# Side-chain changes in a minibinder against ribosomal protein uL24

Target, large ribosomal subunit protein uL24: MKKLNVKKDDTVVVISGKDKGKKGKVLSAFPAEERIVVQGANMVTRHRKPRKQGETGGRIEHEGTINASNVMLVCPKCGVATRVGHAMDGDKKVRVCKKCGKNID

Starting minibinder, 64 residues: GEEDIENLSAEELRELLRRMIDEFFYDEEDEEEGRFYRRAMENYTAEELREFFRLMRRWMERYR

Predicted structure:
């Protein structure tokens, strides 16, 4: 299974595509598909059918998936969009910010 | 409140999520996206599935 450099609750910035420049929290990640859901990115409109006679349908917007390669992590320690490195913290692999060097996990 | 998903197994969570996905992505034009989520979640742990349930719940609450 592929692993992503970003995970749920990270703040990311979209670096390409129609949502370029948007920042948001990762709401869900799908590592095998290399896709993520980012708050406010790739907004999709859906229409709800009436469920009962006489009830009007509704309209909803929700975040669709985007490719994980289209984002960069915004480091929670220094606040800068960064690539992610890895280091060992004891026997546990952790992510580190390549800008400030601090543990992101 | 939130349903008691903390005690569900991964398979119980997948069953619950399949129903939620089918309700949320019910139109023919939405079927491909629903199929993506149904297929994707077959590979995840119970905790990952609980996280997706919370996201689906947020999305479905927007229908109100």
């Amino acid at each position: 299974m592929k692993k992503l450099n970003v995970k749920k609750d990270d703040t990311v910035v979209v670096i390409s595509g129609k949502d370029k420049g948007k920042k948001g929290k990762v709401l869900s990640a799908f590592p095998a598909e290399e896709r993520i859901v980012v708050q406010g990115a790739n907004m999709v409109t859906r229409h709800r059918k009436p469920r009962k006679q006489g009830e009007t349908g509704g309209r909803i917007e929700h975040e669709g998936t985007i490719n994980a390669s289209n984002v960069m992590l915004v480091c929670p320690k220094c606040g800068v969009a960064t690539r992610v490195g890895h280091a060992m913290d004891g026997d546990k692999k952790v992510r580190v910010c390549k800008k400030c060097g601090k543990n992101i996990d | 409140g939130e349903e008691d998903i903390e005690n569900l197994s991964a398979e119980e969570l997948r069953e619950l999520l399949r129903r939620m996905i089918d309700e949320f992505f019910y139109d023919e034009e939405d079927e491909e996206e629903g199929r993506f989520y149904r297929r994707a979640m077959e590979n995840y742990t119970a905790e990952e599935l609980r996280e997706f349930f919370r996201l689906m719940r947020r999305w479905m609450e927007r229908y109100r």

The site lay mainly on the target's strands. Target F30, L27 and V37 offered nonpolar surface to the binder's second and third helices. Target R46, R48, R51, I60 and H62 formed a more basic region facing the end of the first helix and the loop after it. All structures and effects described here were computed, and none was measured.

## Step 1: W59R

Binder W59, in the third helix, rested on target H62 and hydrogen-bonded to target E63. Arginine here was predicted to hurt binding. The variant could not be placed reliably on the target. Although arginine could in principle pair with E63, it probably could not replace the broad, rigid indole ring.

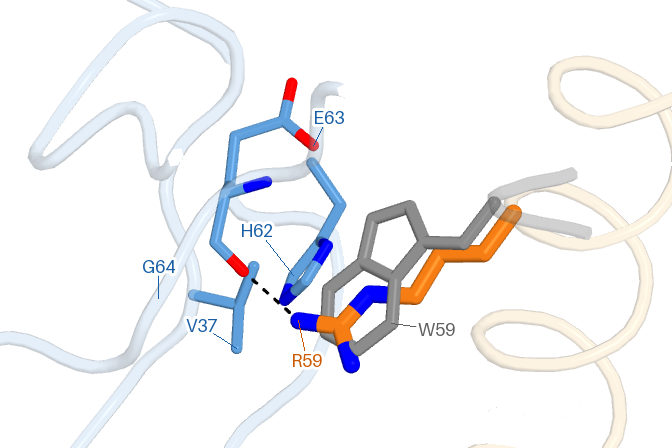
W59R near target V37, H62 and E63, with the old side chain in gray, the new one in orange and target residues in blue. In every panel, a dashed line is a polar contact in that particular model; only those that persist from model to model count as bonds in the text.

## Step 2: Y63L

Binder Y63, near the end of the third helix, lay against target R48 and I60. With leucine, predicted binding persisted essentially unchanged, and the starting design remained the running best. L63 reached the same residues, suggesting that the aromatic ring was dispensable.

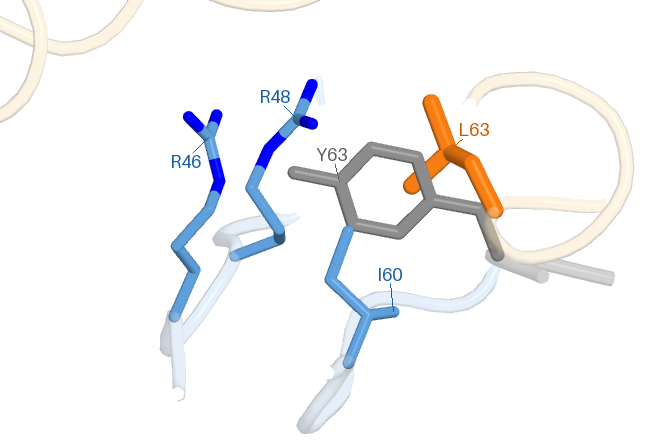
Y63L with target R46, R48 and I60.

## Step 3: D27W + Y37L

Binder D27, in the first loop, grazed target H47 and K49, while Y37, in the second helix, packed against target F30 and T65. The pair amounted to a large loss for predicted binding. No dependable pose emerged, and this step alone could not separate added bulk in the loop from removal of the tyrosine.

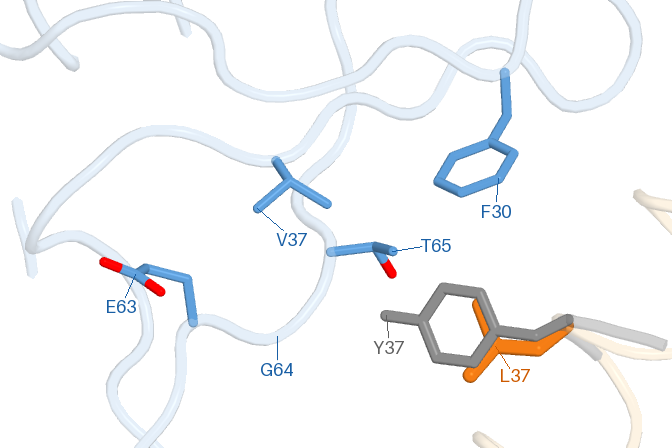
Y37L with target F30, V37 and T65.

## Step 4: Y37K

Binder Y37, the partner of target F30 and T65, became lysine. The modelled interface was plausibly less stable, and the binder's position was again uncertain. A flexible, charged chain was probably a poor substitute for a ring beside F30.

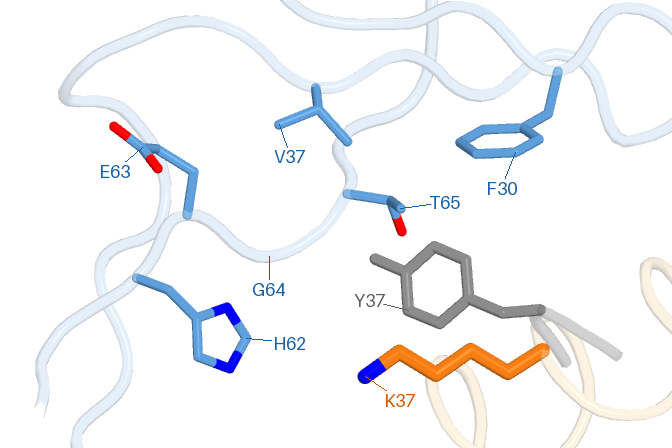
Y37K with target F30, V37, H62 and T65.

## Step 5: D30G + E51N

Binder D30, in the second helix, formed a salt bridge with target R46, and binder E51, in the third, touched target K8. The variant's predicted engagement with the target intensified, and it became the running best. G30 only brushed R46, while N51 stayed against K8. The contacts did not explain the gain, which came despite the lost salt bridge, and neither change could be credited alone.

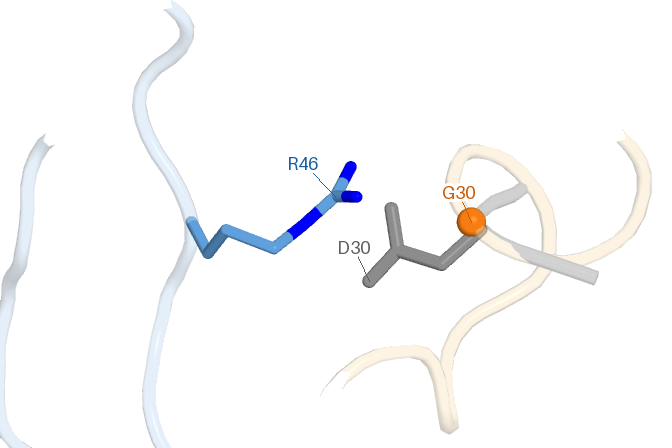
D30G with target R46.

## Step 6: D27E

In the new running best, binder D27 made only glancing contact with target R46. Glutamate seemed to help binding in the prediction and was carried forward. E27 formed a salt bridge with R46, presumably because its extra methylene brought the carboxylate within reach. Nearby, the backbone of binder F24 gained a hydrogen bond to R46, and binder Y26 gained one to the backbone of target K49.

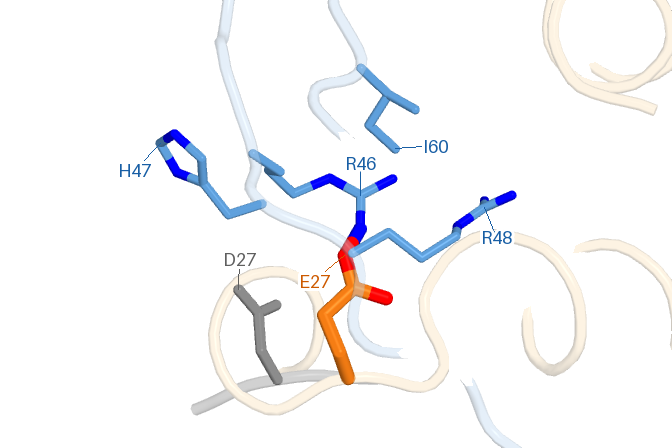
D27E with target R46, H47, R48 and I60.

## Step 7: E27K

Binder E27, now paired with target R46, was reversed in charge. Relative to the running best, predicted binding deteriorated. K27 found no lasting partner, and binder F24 and E29 lost their contacts with R46. A positive side chain was probably unwelcome beside these arginines.

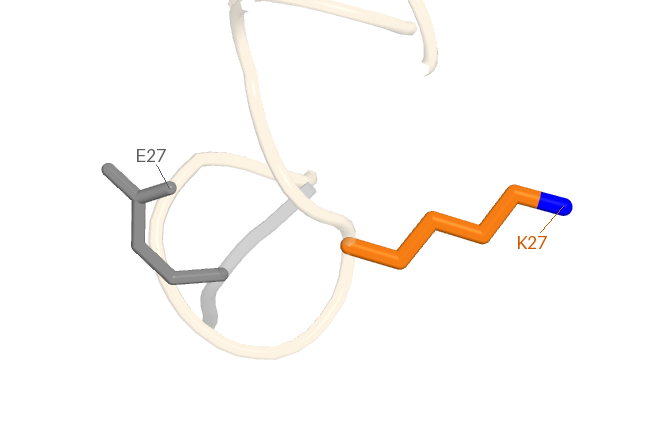
E27K, with the old binder laid onto the new pose and no target residue near enough to draw.

## Step 8: E29F + Y37L

Binder E29, early in the second helix, lay on target R46 and hydrogen-bonded to the backbone of target H47. Binder Y37 still met target F30 and T65. Together, the changes were a large loss for computed binding, and no reliable pose was found. Phenylalanine could not reproduce the hydrogen bond, but Y37L, shared with step 3, was an equally plausible cause.

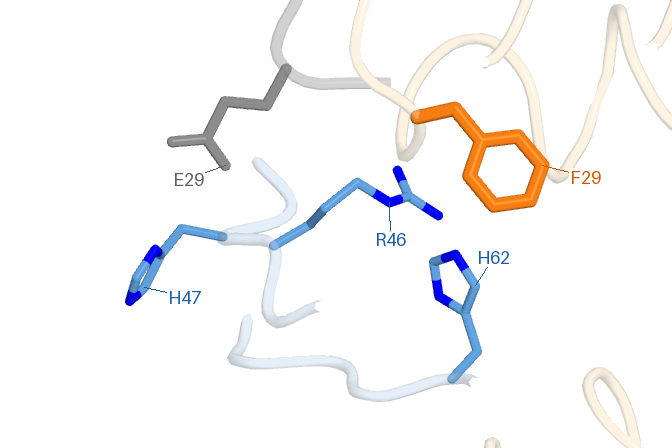
E29F with target R46, H47 and H62, the variant laid onto the earlier design's pose.

## Step 9: F52Q + R58E

In the binder's third helix, F52 packed against target F30 and R58 against target L27. The predicted interface after both changes was less stable. Q52 hydrogen-bonded to target S28 instead, E58 had no consistent partner, and the bridge from binder E27 to target R46 disappeared. Lost nonpolar packing may have outweighed the new bond, although the changes were not separated.

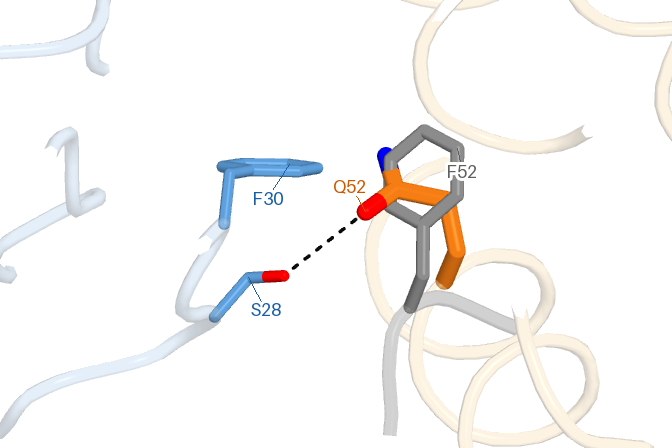
F52Q with target S28 and F30.

## Step 10: Y37L

Binder Y37, spanning target F30 and T65, was changed to leucine on its own. Modelled engagement faded sharply. L37 kept F30 but no longer reached T65, and the bridge from binder E27 to target R46 was lost. Together with step 4, this suggested that the position needed the reach and flat shape of tyrosine. This change alone could have accounted for steps 3 and 8.

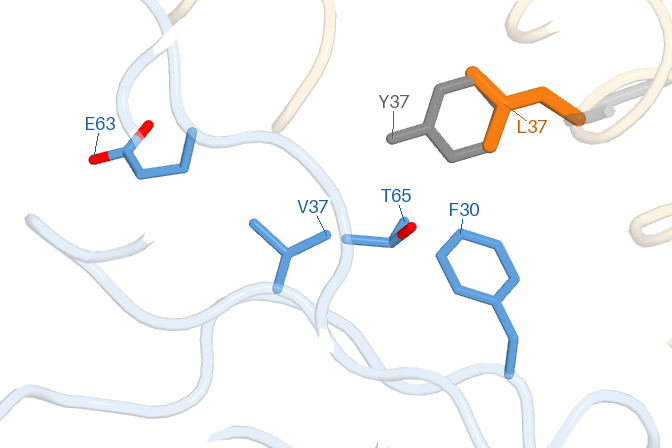
Y37L with target F30, V37, E63 and T65.

## Step 11: Y26V

Binder Y26, in the first loop, lay against target R48 and R51 and hydrogen-bonded to the backbone of target K49. Valine appeared to hurt predicted binding. V26 scarcely reached R51, and neighbouring F24 and E27 lost their bonds to target R46. The short, β-branched side chain may have disturbed the loop.

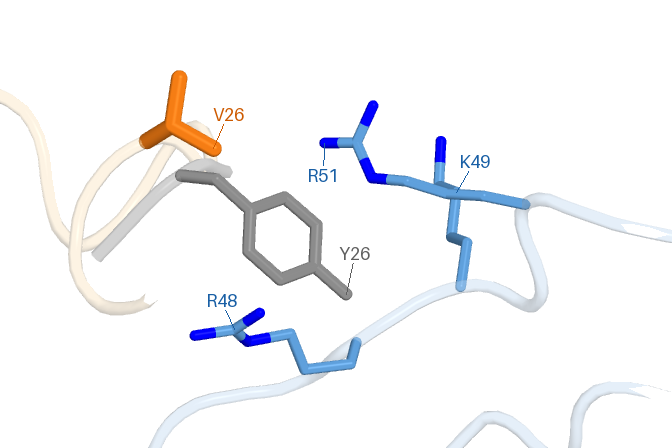
Y26V with target R48, K49 and R51.

## Step 12: Y63V

In the running best, binder Y63 touched target I60 and hydrogen-bonded to the backbone of target E61. With valine, computed binding stayed about level, and the change was not kept. V63 retained I60, while binder R62 gained a salt bridge to target E63. As in step 2, a modest nonpolar group seemed sufficient.

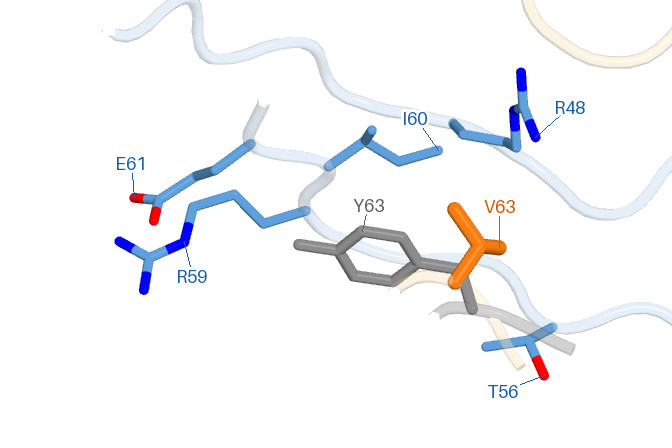
Y63V with target R48, I60 and E61.

## Step 13: Y26L

Binder Y26, which contacted target R48, K49 and R51, was next replaced by leucine. This was a non-event for predicted binding, and tyrosine stayed. L26 only skimmed R48, but binder E27 gained a salt bridge to that arginine, possibly compensating. Unlike valine, leucine is unbranched at the β-carbon and may have suited the loop better.

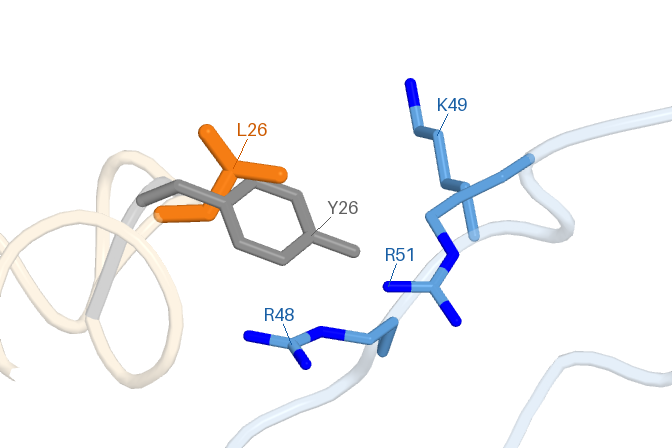
Y26L with target R48, K49 and R51.

## Step 14: E33K + F52M

Binder E33, in the second helix, touched and hydrogen-bonded to target H62, and binder F52 lay on target F30. The modelled interface was about as stable as before, and neither change was kept. K33 made only slight contact with target V44, whereas M52 preserved the packing on F30. Methionine apparently could stand in for the ring, although offsetting effects could not be excluded.

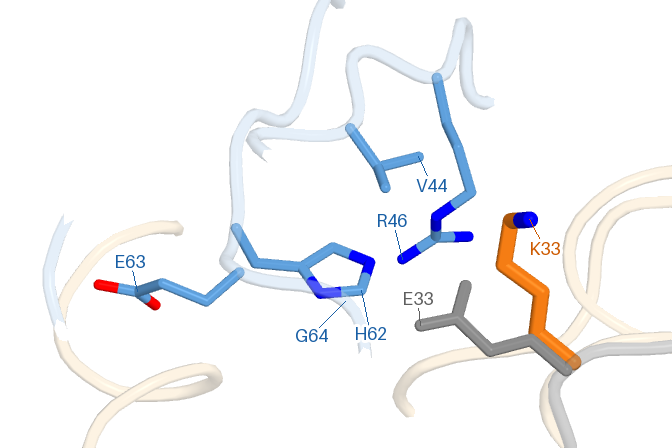
E33K with target V44, R46, H62 and E63.

## Step 15: F24L

Binder F24, at the end of the first helix, packed against target I60 and H62 while its backbone hydrogen-bonded to target R46 and R48. The leucine variant's predicted engagement fell steeply. L24 kept only I60, and binder Y26 lost its hold on target K49 and R51. The ring probably positioned the backbone and adjoining loop, and new contacts from binder E23 did not make up the difference.

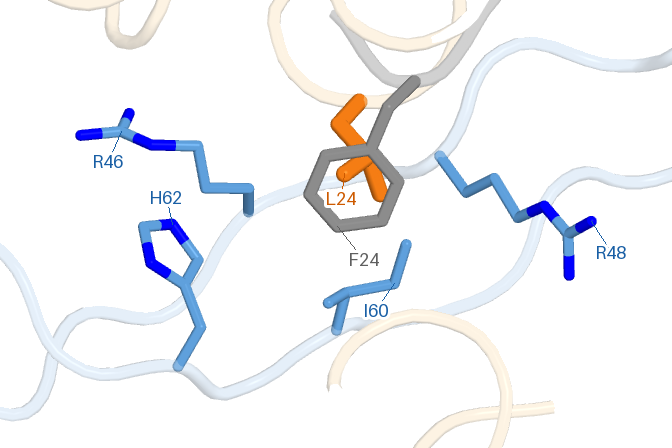
F24L with target R46, R48, I60 and H62.

## Step 16: Y26E

Binder Y26, set among target R48, K49 and R51, became glutamate. The change seemed not to matter for predicted binding and was not retained. E26 formed a salt bridge with R51, which may have offset the tyrosine's lost contacts. Of the residues tried here, only valine had fared worse.

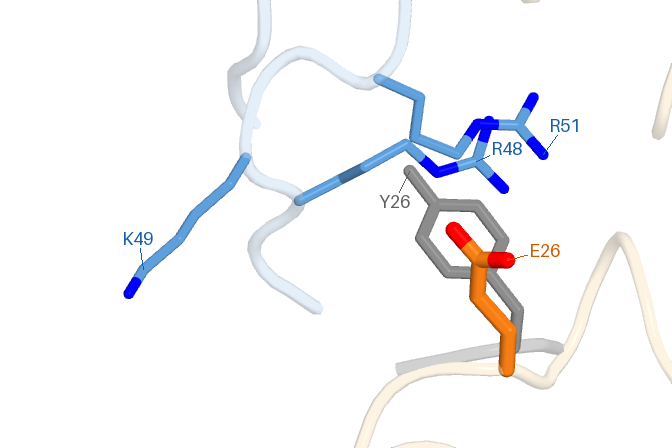
Y26E with target R48, K49 and R51.

## Step 17: Y44L

Binder Y44, in the loop between the second and third helices, lay on target F30 and P31 and hydrogen-bonded to target E33. With leucine, predicted binding improved greatly, and the variant became the running best. L44 itself touched only F30. However, binder A40 now packed on F30, and binder N43 met target A32 and took over the hydrogen bond to target E33. The smaller side chain may have let the end of the helix settle closer.

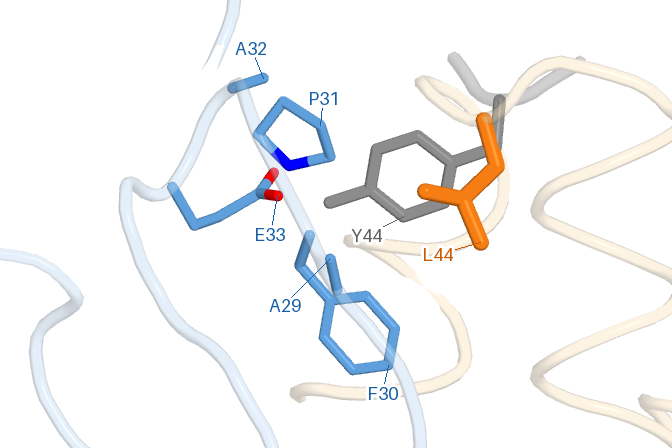
Y44L with target F30, P31, A32 and E33.

## Step 18: F24R + F52W

Binder F24 contacted target R46, R48, I60 and H62, and binder F52 rested on target F30. The pair was a large loss for predicted binding. R24 placed its positive charge near R48 and lost the phenylalanine's contacts, while W52 stayed on F30. Repulsion and the missing ring were likely causes, consistent with step 15, but a contribution from tryptophan could not be ruled out.

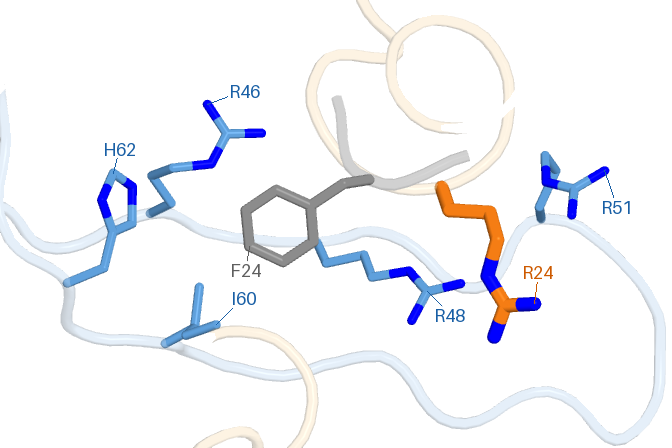
F24R with target R46, R48, R51, I60 and H62.

## The final design

The best design overall carried D27E + D30G + Y44L + E51N. It was predicted to bind far better than the starting design, with a confidently modelled interface.

Final sequence: GEEDIENLSAEELRELLRRMIDEFFYEEEGEEEGRFYRRAMENLTAEELRNFFRLMRRWMERYR

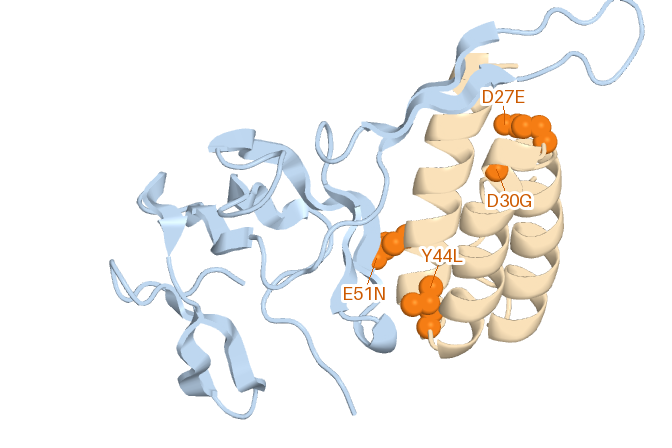
The whole final complex, with the target in pale blue, the binder in pale orange and side chains that differ from the start as orange spheres.

## What the predictions favor on uL24

The predictions favored large rings at three binder positions: F24 against target I60 and H62, Y37 across target F30 and T65, and W59 against target H62 and E63. Leucine was a poor substitute at 24 and 37, as were lysine at 37 and arginine at 59.

Around target F30, fit appeared to matter more than size. Leucine was strongly preferred to tyrosine at binder position 44. A nonpolar residue, phenylalanine or perhaps methionine, looked safest at 52, although that position was never changed alone.

Beside target R46, the predictions favored an acid with enough reach, glutamate rather than aspartate, at binder position 27. Positive charge there, and probably at 24, was best avoided. Binder G30 and N51 were supported only as a pair. Position 63 accepted smaller nonpolar residues, and position 26 accepted tyrosine, leucine or glutamate, but valine was disfavored there.